The target is a polymerase nucleotidyl transferase domain-containing protein.

Target sequence: MPVRSLNSSVLKWPDKEAAVLSLLEWTKEIVKNRDDIVKVGYFGSYARGDWGVGSDLDIIVIVKKSEIPFDKRSAEWDTEGISVPVDLLVYTEEEYENMKTSNSGFCRAIEKEVEWIYPY

Starting nanobody binder, numbered sequentially: QVQLQESGGGLVAAGGSLRLSCAASGNTSRILAIGWYRQAPGKERELVASILRNGRTSYADSVKGRFTISRDNAKNTVYLAMASLKPEDTAVYYCAAYSANPDYPPGDPDWLYIYWGQGTQVTVSS

Folding the sequences together gives this model.
Amino acid sequence: MPVRSLNSSVLKWPDKEAAVLSLLEWTKEIVKNRDDIVKVGYFGSYARGDWGVGSDLDIIVIVKKSEIPFDKRSAEWDTEGISVPVDLLVYTEEEYENMKTSNSGFCRAIEKEVEWIYPY
Amino acid sequence: QVQLQESGGGLVAAGGSLRLSCAASGNTSRILAIGWYRQAPGKERELVASILRNGRTSYADSVKGRFTISRDNAKNTVYLAMASLKPEDTAVYYCAAYSANPDYPPGDPDWLYIYWGQGTQVTVSS
């Protein structure tokens, strides 16, 4: 949900045009409610600047630890406050560091593109 | 702290142009995005345009093709060039800076602050 401004009871966001701003507000809400968030960033078409109609916002979140298997983690997260459809990846800190040391092609692509917004 | 000062507003005839400036000062190194908002009397404040730290820009549909947001990093200043102005563009225009709080501990709900300028009036006569 968008944060209400001091001058109105409702703040309206253009959906696709405000996607990264809505991610910033969403990040504020999740760090308010969780103490295990290490990093939040976005990658893919929104980070490269080549997004178009129907593009999902690719989000990566690094958490300290997780008891949930990787392929089931994204379903535990409420991304309703983000103004566009979201592809969410959630890694533990250890998993992400292991991916970086293995030098996978996917990890190299993420590291090249990612815009980390938290903790900045 | 971040301080924002808008300038460049005024009275202009329909079809005319104006350029607004938003000068940022203080601890500006942690600004993640700057947005221009507007609020007409009796209406809700709405986002008009934004520019991210990485230079990506976005626009509300109502101004796309007529307004251009840009940034001069050396001057810590963001501009809103407004062309083909319409009476419907009449509003107080505010800049807002989305800034990470440098002193937050992990989990601090105030990790993100939004700083607002005082606003500049734009009036478009028909």
């Amino acid at each position: 949900m968008p944060v209400r401004s001091l001058n109105s009871s409702v703040l309206k966001w253009p959906d696709k045009e405000a996607a990264v701003l809505s991610l910033l507000e969403w990040t504020k809400e999740i760090v308010k409610n969780r103490d295990d968030i290490v990093k939040v960033g976005y990658f893919g078409s929104y980070a490269r600047g080549d997004w178009g109609v129907g593009s999902d916002l690719d989000i990566i979140v690094i958490v300290k630890k997780s008891e949930i298997p990787f392929d089931k983690r994204s379903a535990e997260w409420d991304t309703e406050g983000i103004s566009v459809p979201v592809d969410l990846l959630v890694y533990t800190e250890e998993e992400y560091e292991n991916m970086k040391t293995s030098n996978s092609g996917f990890c190299r692509a993420i590291e090249k593109e990612v815009e980390w917004i938290y903790p900045y | 702290q971040v301080q924002l000062q808008e300038s460049g507003g005024g009275l202009v005839a329909a079809g005319g142009s104006l350029r607004l400036s938003c000068a940022a000062s203080g601890n500006t190194s942690r600004i993640l995005a700057i947005g221009w908002y507007r609020q007409a009397p009796g209406k809700e404040r709405e986002l008009v345009a934004s520019i991210l730290r990485n230079g990506r820009t976005s626009y509300a549909d109502s101004v796309k093709g007529r307004f251009t947001i840009s940034r001069d990093n050396a001057k810590n200043t963001v501009y809103l060039a407004m062309a083909s102005l319409k009476p419907e563009d009449t509003a107080v225009y505010y800049c807002a800076a989305y800034s990470a709080n440098p002193d937050y501990p992990p989990g601090d709900p105030d990790w993100l602050y939004i700083y607002w300028g005082q606003g500049t009036q734009v009036t478009v006569s028909s």

All structures and binding effects described here are computed, not measured.

## Mutant 1

The binder's Arg30, in CDR1, rests against target Tyr120. What does R30L do?

Result: The mutant is about level by the score, so the parent sequence stays. Leu30 also meets target Tyr120, suggesting that this contact needs no positive charge.

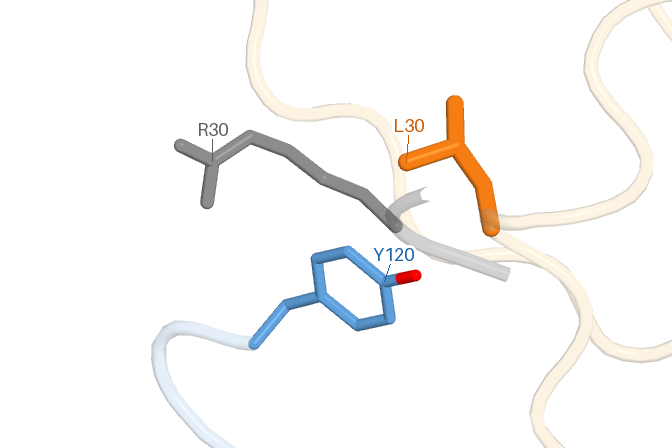
R30L beside target Tyr120, with the old side chain gray, the new one orange and target residues blue. The close-ups each come from a single predicted structure, whose polar contacts are dashed; some don't hold up in repeat predictions, and the text doesn't count them.

## Mutant 2

CDR1's Leu32 touches target Leu24 and Tyr120. CDR3's Leu112 touches target Leu24 and Lys28, its backbone hydrogen-bonding to the latter. How does L32W+L112E fare?

Result: It is expected to be a weaker binder and cannot be placed reliably. Added bulk or charge near target Leu24 could be responsible.

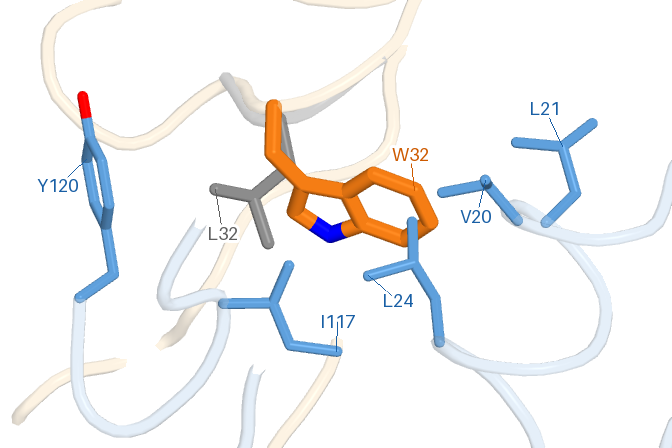
L32W on the parent's pose, with target Val20, Leu21, Leu24, Ile117 and Tyr120.

## Mutant 3

CDR2's Ser50 contacts target Leu21, while CDR3's Gly107 grazes target Val31, Arg34 and Tyr118. What follows from S50G+G107E?

Result: The pair is inferior by the score. No dependable binding arrangement emerges, and neither change can be singled out.

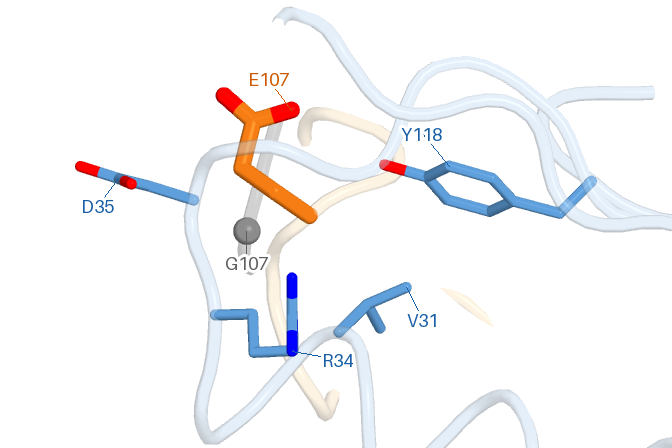
G107E on the parent's pose, with target Val31, Arg34, Asp35 and Tyr118.

## Mutant 4

CDR2's Arg53 hydrogen-bonds to the target's Trp116 backbone and to target Tyr120, which it also lies against. What does R53W do?

Result: A weaker binder is expected, its placement uncertain. A rigid indole probably cannot reproduce arginine's hydrogen bonds.

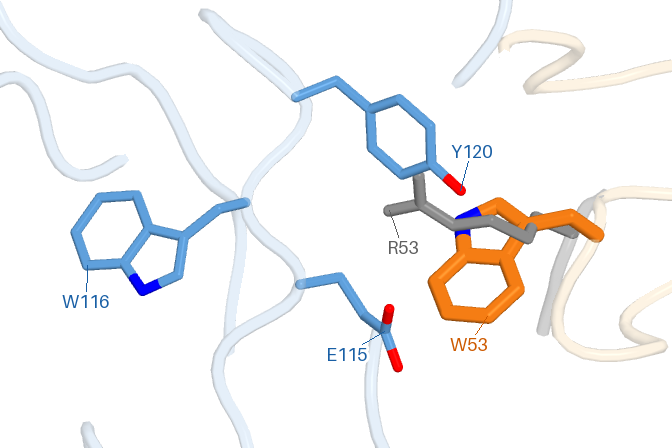
R53W on the parent's pose, with target Glu115, Trp116 and Tyr120.

## Mutant 5

CDR2's Ser58 touches target Glu17 and hydrogen-bonds to its backbone, while CDR3's Ile114 brushes target Glu25. How does S58A+I114F compare?

Result: By the score it is inferior, with no reliable pose. Losing the serine hydroxyl is a plausible cause, though I114F may contribute.

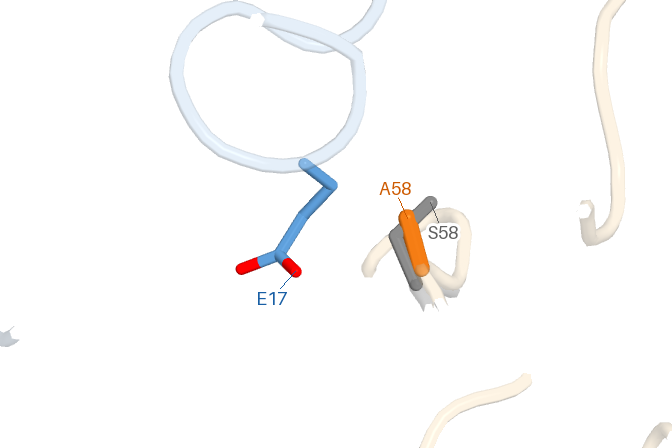
S58A on the parent's pose, with target Glu17.

## Mutant 6

CDR1's Ile34 makes no consistent target contact. Does I34T matter?

Result: This mutant is expected to be a stronger binder and becomes the parent sequence. Thr34 also lacks steady contact, while the binder's framework Leu47 shifts from target Pro14 to Ala18. Any benefit is probably indirect.

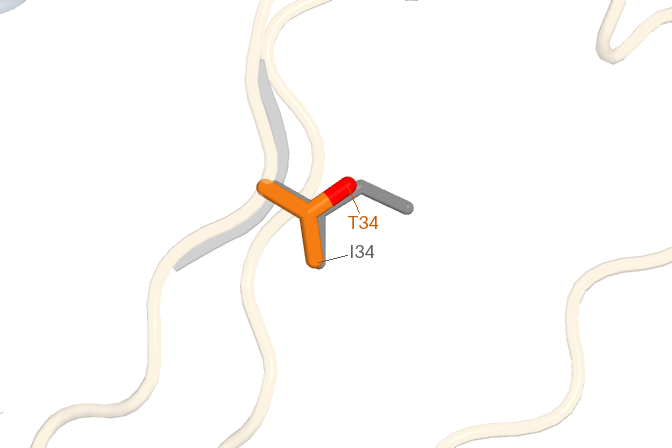
I34T, with no target residue close enough to draw.

## Mutant 7

In CDR2, Ser50 meets target Leu21, and Asn54 hydrogen-bonds to target Tyr42 and touches target Glu115. What comes of S50F+N54K?

Result: It is far inferior by the score, with no trustworthy pose. Phenylalanine may crowd the target helix, or lysine may forfeit asparagine's hydrogen bond.

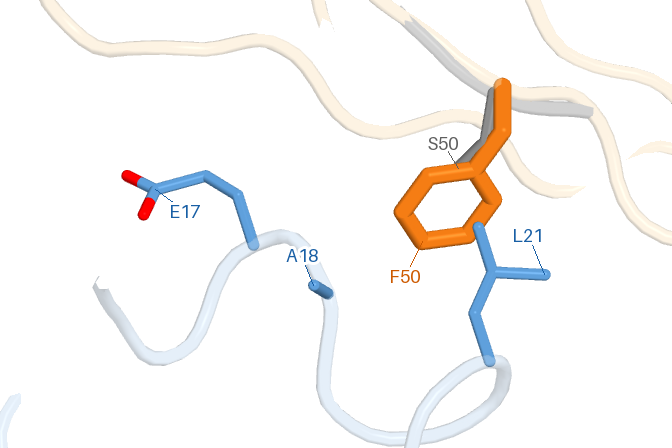
S50F on the parent's pose, with target Glu17, Ala18 and Leu21.

## Mutant 8

The binder's Ser58 touches target Glu17 and bonds to its backbone, while CDR3's Tyr98 lies on target Leu21 and Leu24. What about S58N+Y98W?

Result: It is expected to be a weaker binder. Asn58 keeps the hydrogen bond but not the packing, Trp98 additionally reaches target Leu11, and binder Leu47 leaves target Ala18. The lost packing may outweigh the new contact.

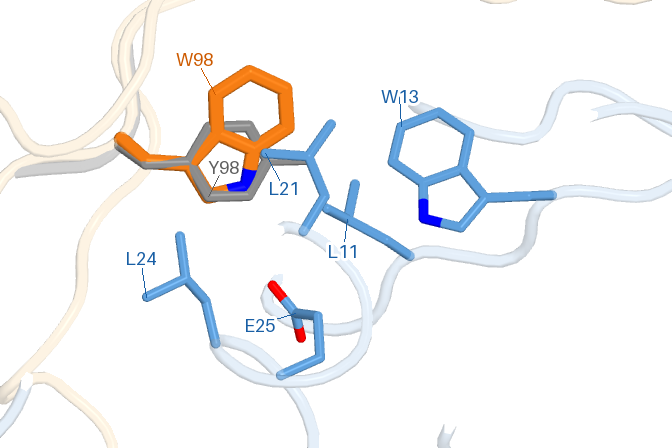
Y98W with target Leu11, Trp13, Leu21, Leu24 and Glu25.

## Mutant 9

The backbone of binder Gly107 now hydrogen-bonds to target Tyr118. How does G107Y fare?

Result: Superior by the score, it becomes the parent sequence. Tyr107 has no lasting target contact, but binder Trp111 gains a hydrogen bond to the target's Pro119 backbone, while binder Arg30 loses one to the target's Tyr120 backbone. CDR3 may settle into a more favorable shape.

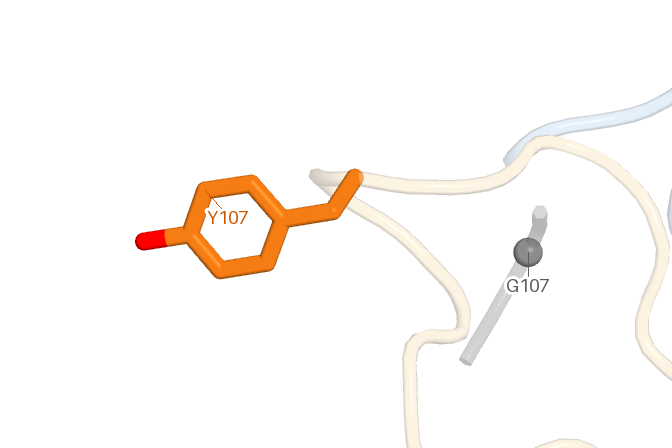
G107Y, with the old binder laid on the new pose and no target residue close enough to draw.

## Mutant 10

CDR3's Ala100 sits against target Tyr120. What does A100K do?

Result: A much weaker binder is expected, and its position is unresolved. A long, charged side chain probably cannot fit where a methyl group does.

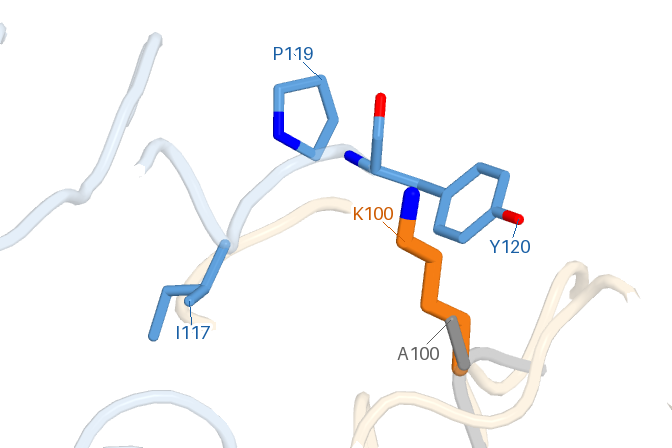
A100K on the parent's pose, with target Ile117, Pro119 and Tyr120.

## Mutant 11

Neither Asp108 nor Tyr113 in CDR3 consistently touches the target. What follows from D108S+Y113E?

Result: The pair is superior by the score and joins the parent sequence. Neither new residue makes steady contact. Binder Tyr104 leaves target Tyr118, and binder Leu112 loses its backbone bond to target Lys28, so the contacts do not explain the gain.

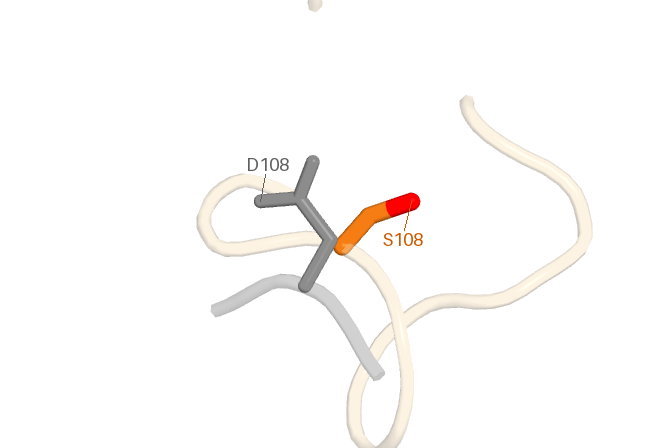
D108S, with no target residue close enough to draw.

## Mutant 12

CDR3's Trp111 touches target Leu24, Thr27, Lys28, Val31, Ile117 and Tyr118, and hydrogen-bonds to the target's Pro119 backbone. How does W111Y compare?

Result: It is expected to be a far weaker binder, lacking a dependable pose. Tyrosine probably cannot match the indole's broad surface or hydrogen-bond geometry.

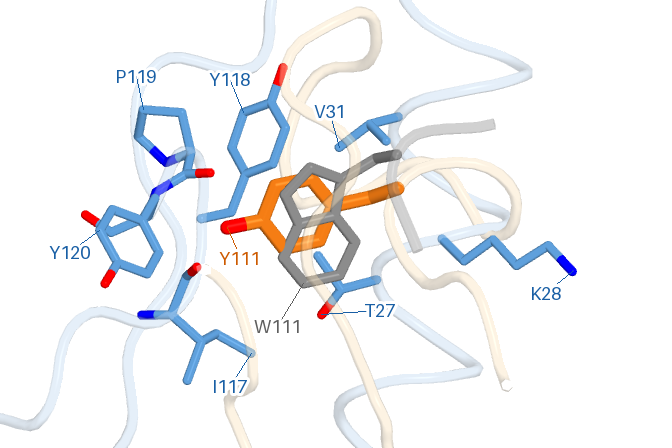
W111Y on the parent's pose, with target Thr27, Lys28, Val31 and Ile117 through Tyr120.

## Mutant 13

CDR2's Leu52 contacts target Val20. What comes of L52W?

Result: The mutant is far inferior by the score and cannot be positioned confidently. This nonpolar site seems too tight for tryptophan.

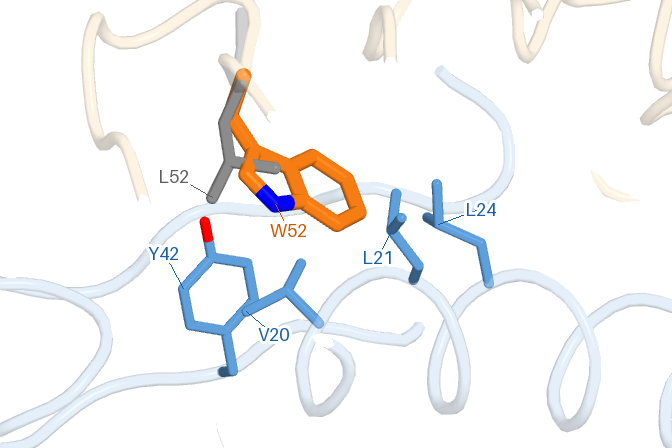
L52W on the parent's pose, with target Val20, Leu21, Leu24 and Tyr42.

## Mutant 14

Binder Tyr98 covers Leu21, Leu24 and Glu25 on the target helix. What does Y98R do?

Result: A far weaker binder is expected, with no reliable placement. Arginine could in principle pair with the glutamate, but likely covers the leucines poorly.

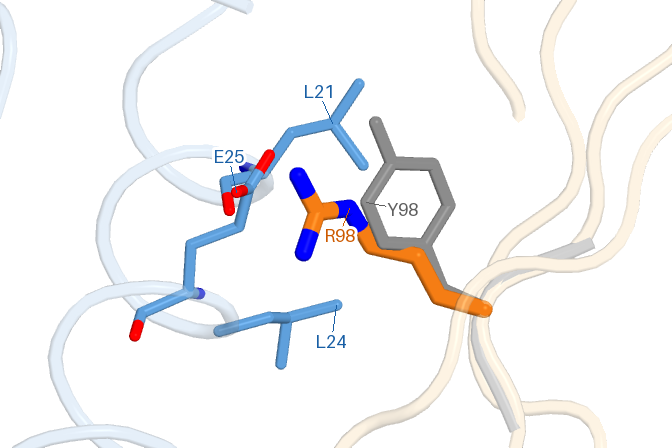
Y98R on the parent's pose, with target Leu21, Leu24 and Glu25.

## Mutant 15

CDR3's Tyr104 touches target Val31 and hydrogen-bonds to its backbone, while binder Ile114 grazes target Glu25. How does Y104F+I114V fare?

Result: It is comparable by the score and is not kept. Phe104 loses the bond but touches target Val31 and Tyr118, perhaps an even trade. Val114 still grazes target Glu25.

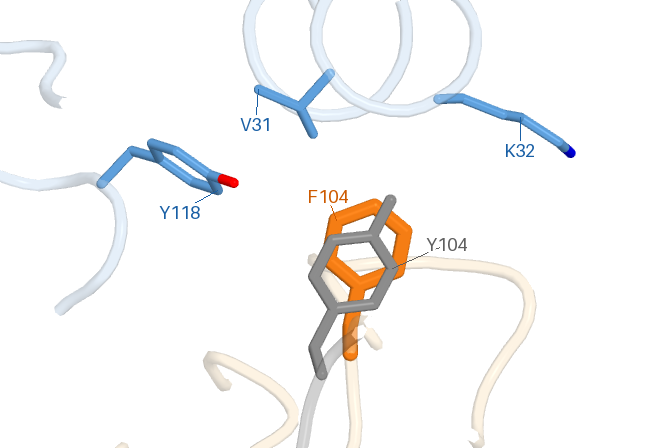
Y104F with target Val31, Lys32 and Tyr118.

## Mutant 16

CDR2's Tyr59 only brushes target Glu17. Does Y59L matter?

Result: Similar binding is expected, and the parent sequence stays. Leu59 makes the same glancing contact, suggesting that the ring contributes little.

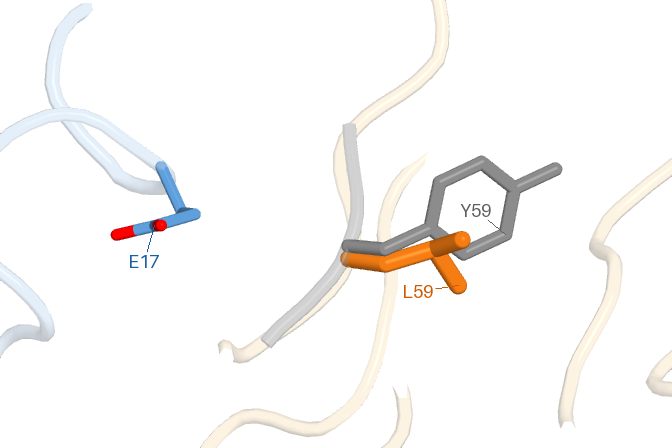
Y59L with target Glu17.

## Mutant 17

Binder Tyr59 skims target Glu17, and binder Tyr98 rests on target Leu21, Leu24 and Glu25. What about Y59D+Y98F?

Result: By the score it is far inferior, its pose uncertain. Aspartate may repel target Glu17, or the Tyr98 hydroxyl may matter; this pair cannot separate the two.

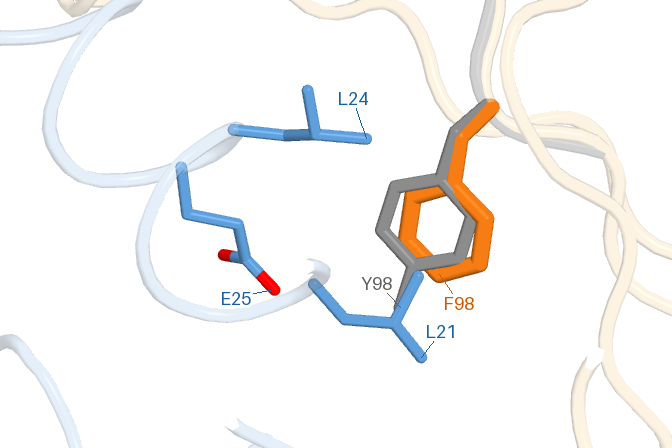
Y98F on the parent's pose, with target Leu21, Leu24 and Glu25.

## Mutant 18

With binder Tyr98 against target Leu21, Leu24 and Glu25, what does Y98L do?

Result: It is expected to be a much weaker binder, with no dependable pose. Hydrophobicity alone seems insufficient without tyrosine's reach and shape.

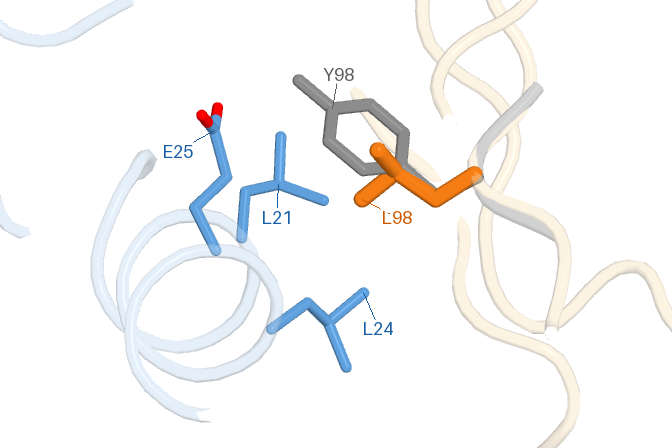
Y98L on the parent's pose, with target Leu21, Leu24 and Glu25.

## What the predictions favor

The best design is mutant 11, carrying I34T+G107Y+D108S+Y113E. It is far superior to the start by the score, and its interface is confidently predicted.

Final sequence: QVQLQESGGGLVAAGGSLRLSCAASGNTSRILATGWYRQAPGKERELVASILRNGRTSYADSVKGRFTISRDNAKNTVYLAMASLKPEDTAVYYCAAYSANPDYPPYSPDWLEIYWGQGTQVTVSS

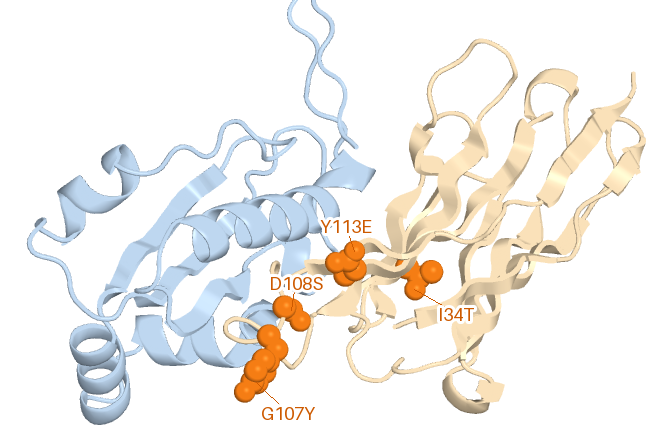
The final complex, with the target pale blue, the binder pale orange and side chains that differ from the start as orange spheres.

The predictions favor aromatic and nonpolar cover for the target's helix and C-terminal end. The binder supplies it with tryptophan at 111, tyrosine at 98, a small residue at 100 and leucine at 52, and probably at 32 and 112. In CDR2, Arg53, Asn54, Arg56 and Ser58 provide hydrogen bonds, mostly to the target's backbone, though only Arg53 is tested alone.

The favored changes all leave side chains without steady target contact, so the surroundings of the interface look like the place to explore. Within it, the predictions argue against extra bulk at binder position 52, tryptophan at 53, a long charged residue at 100, and replacing Tyr98 or Trp111.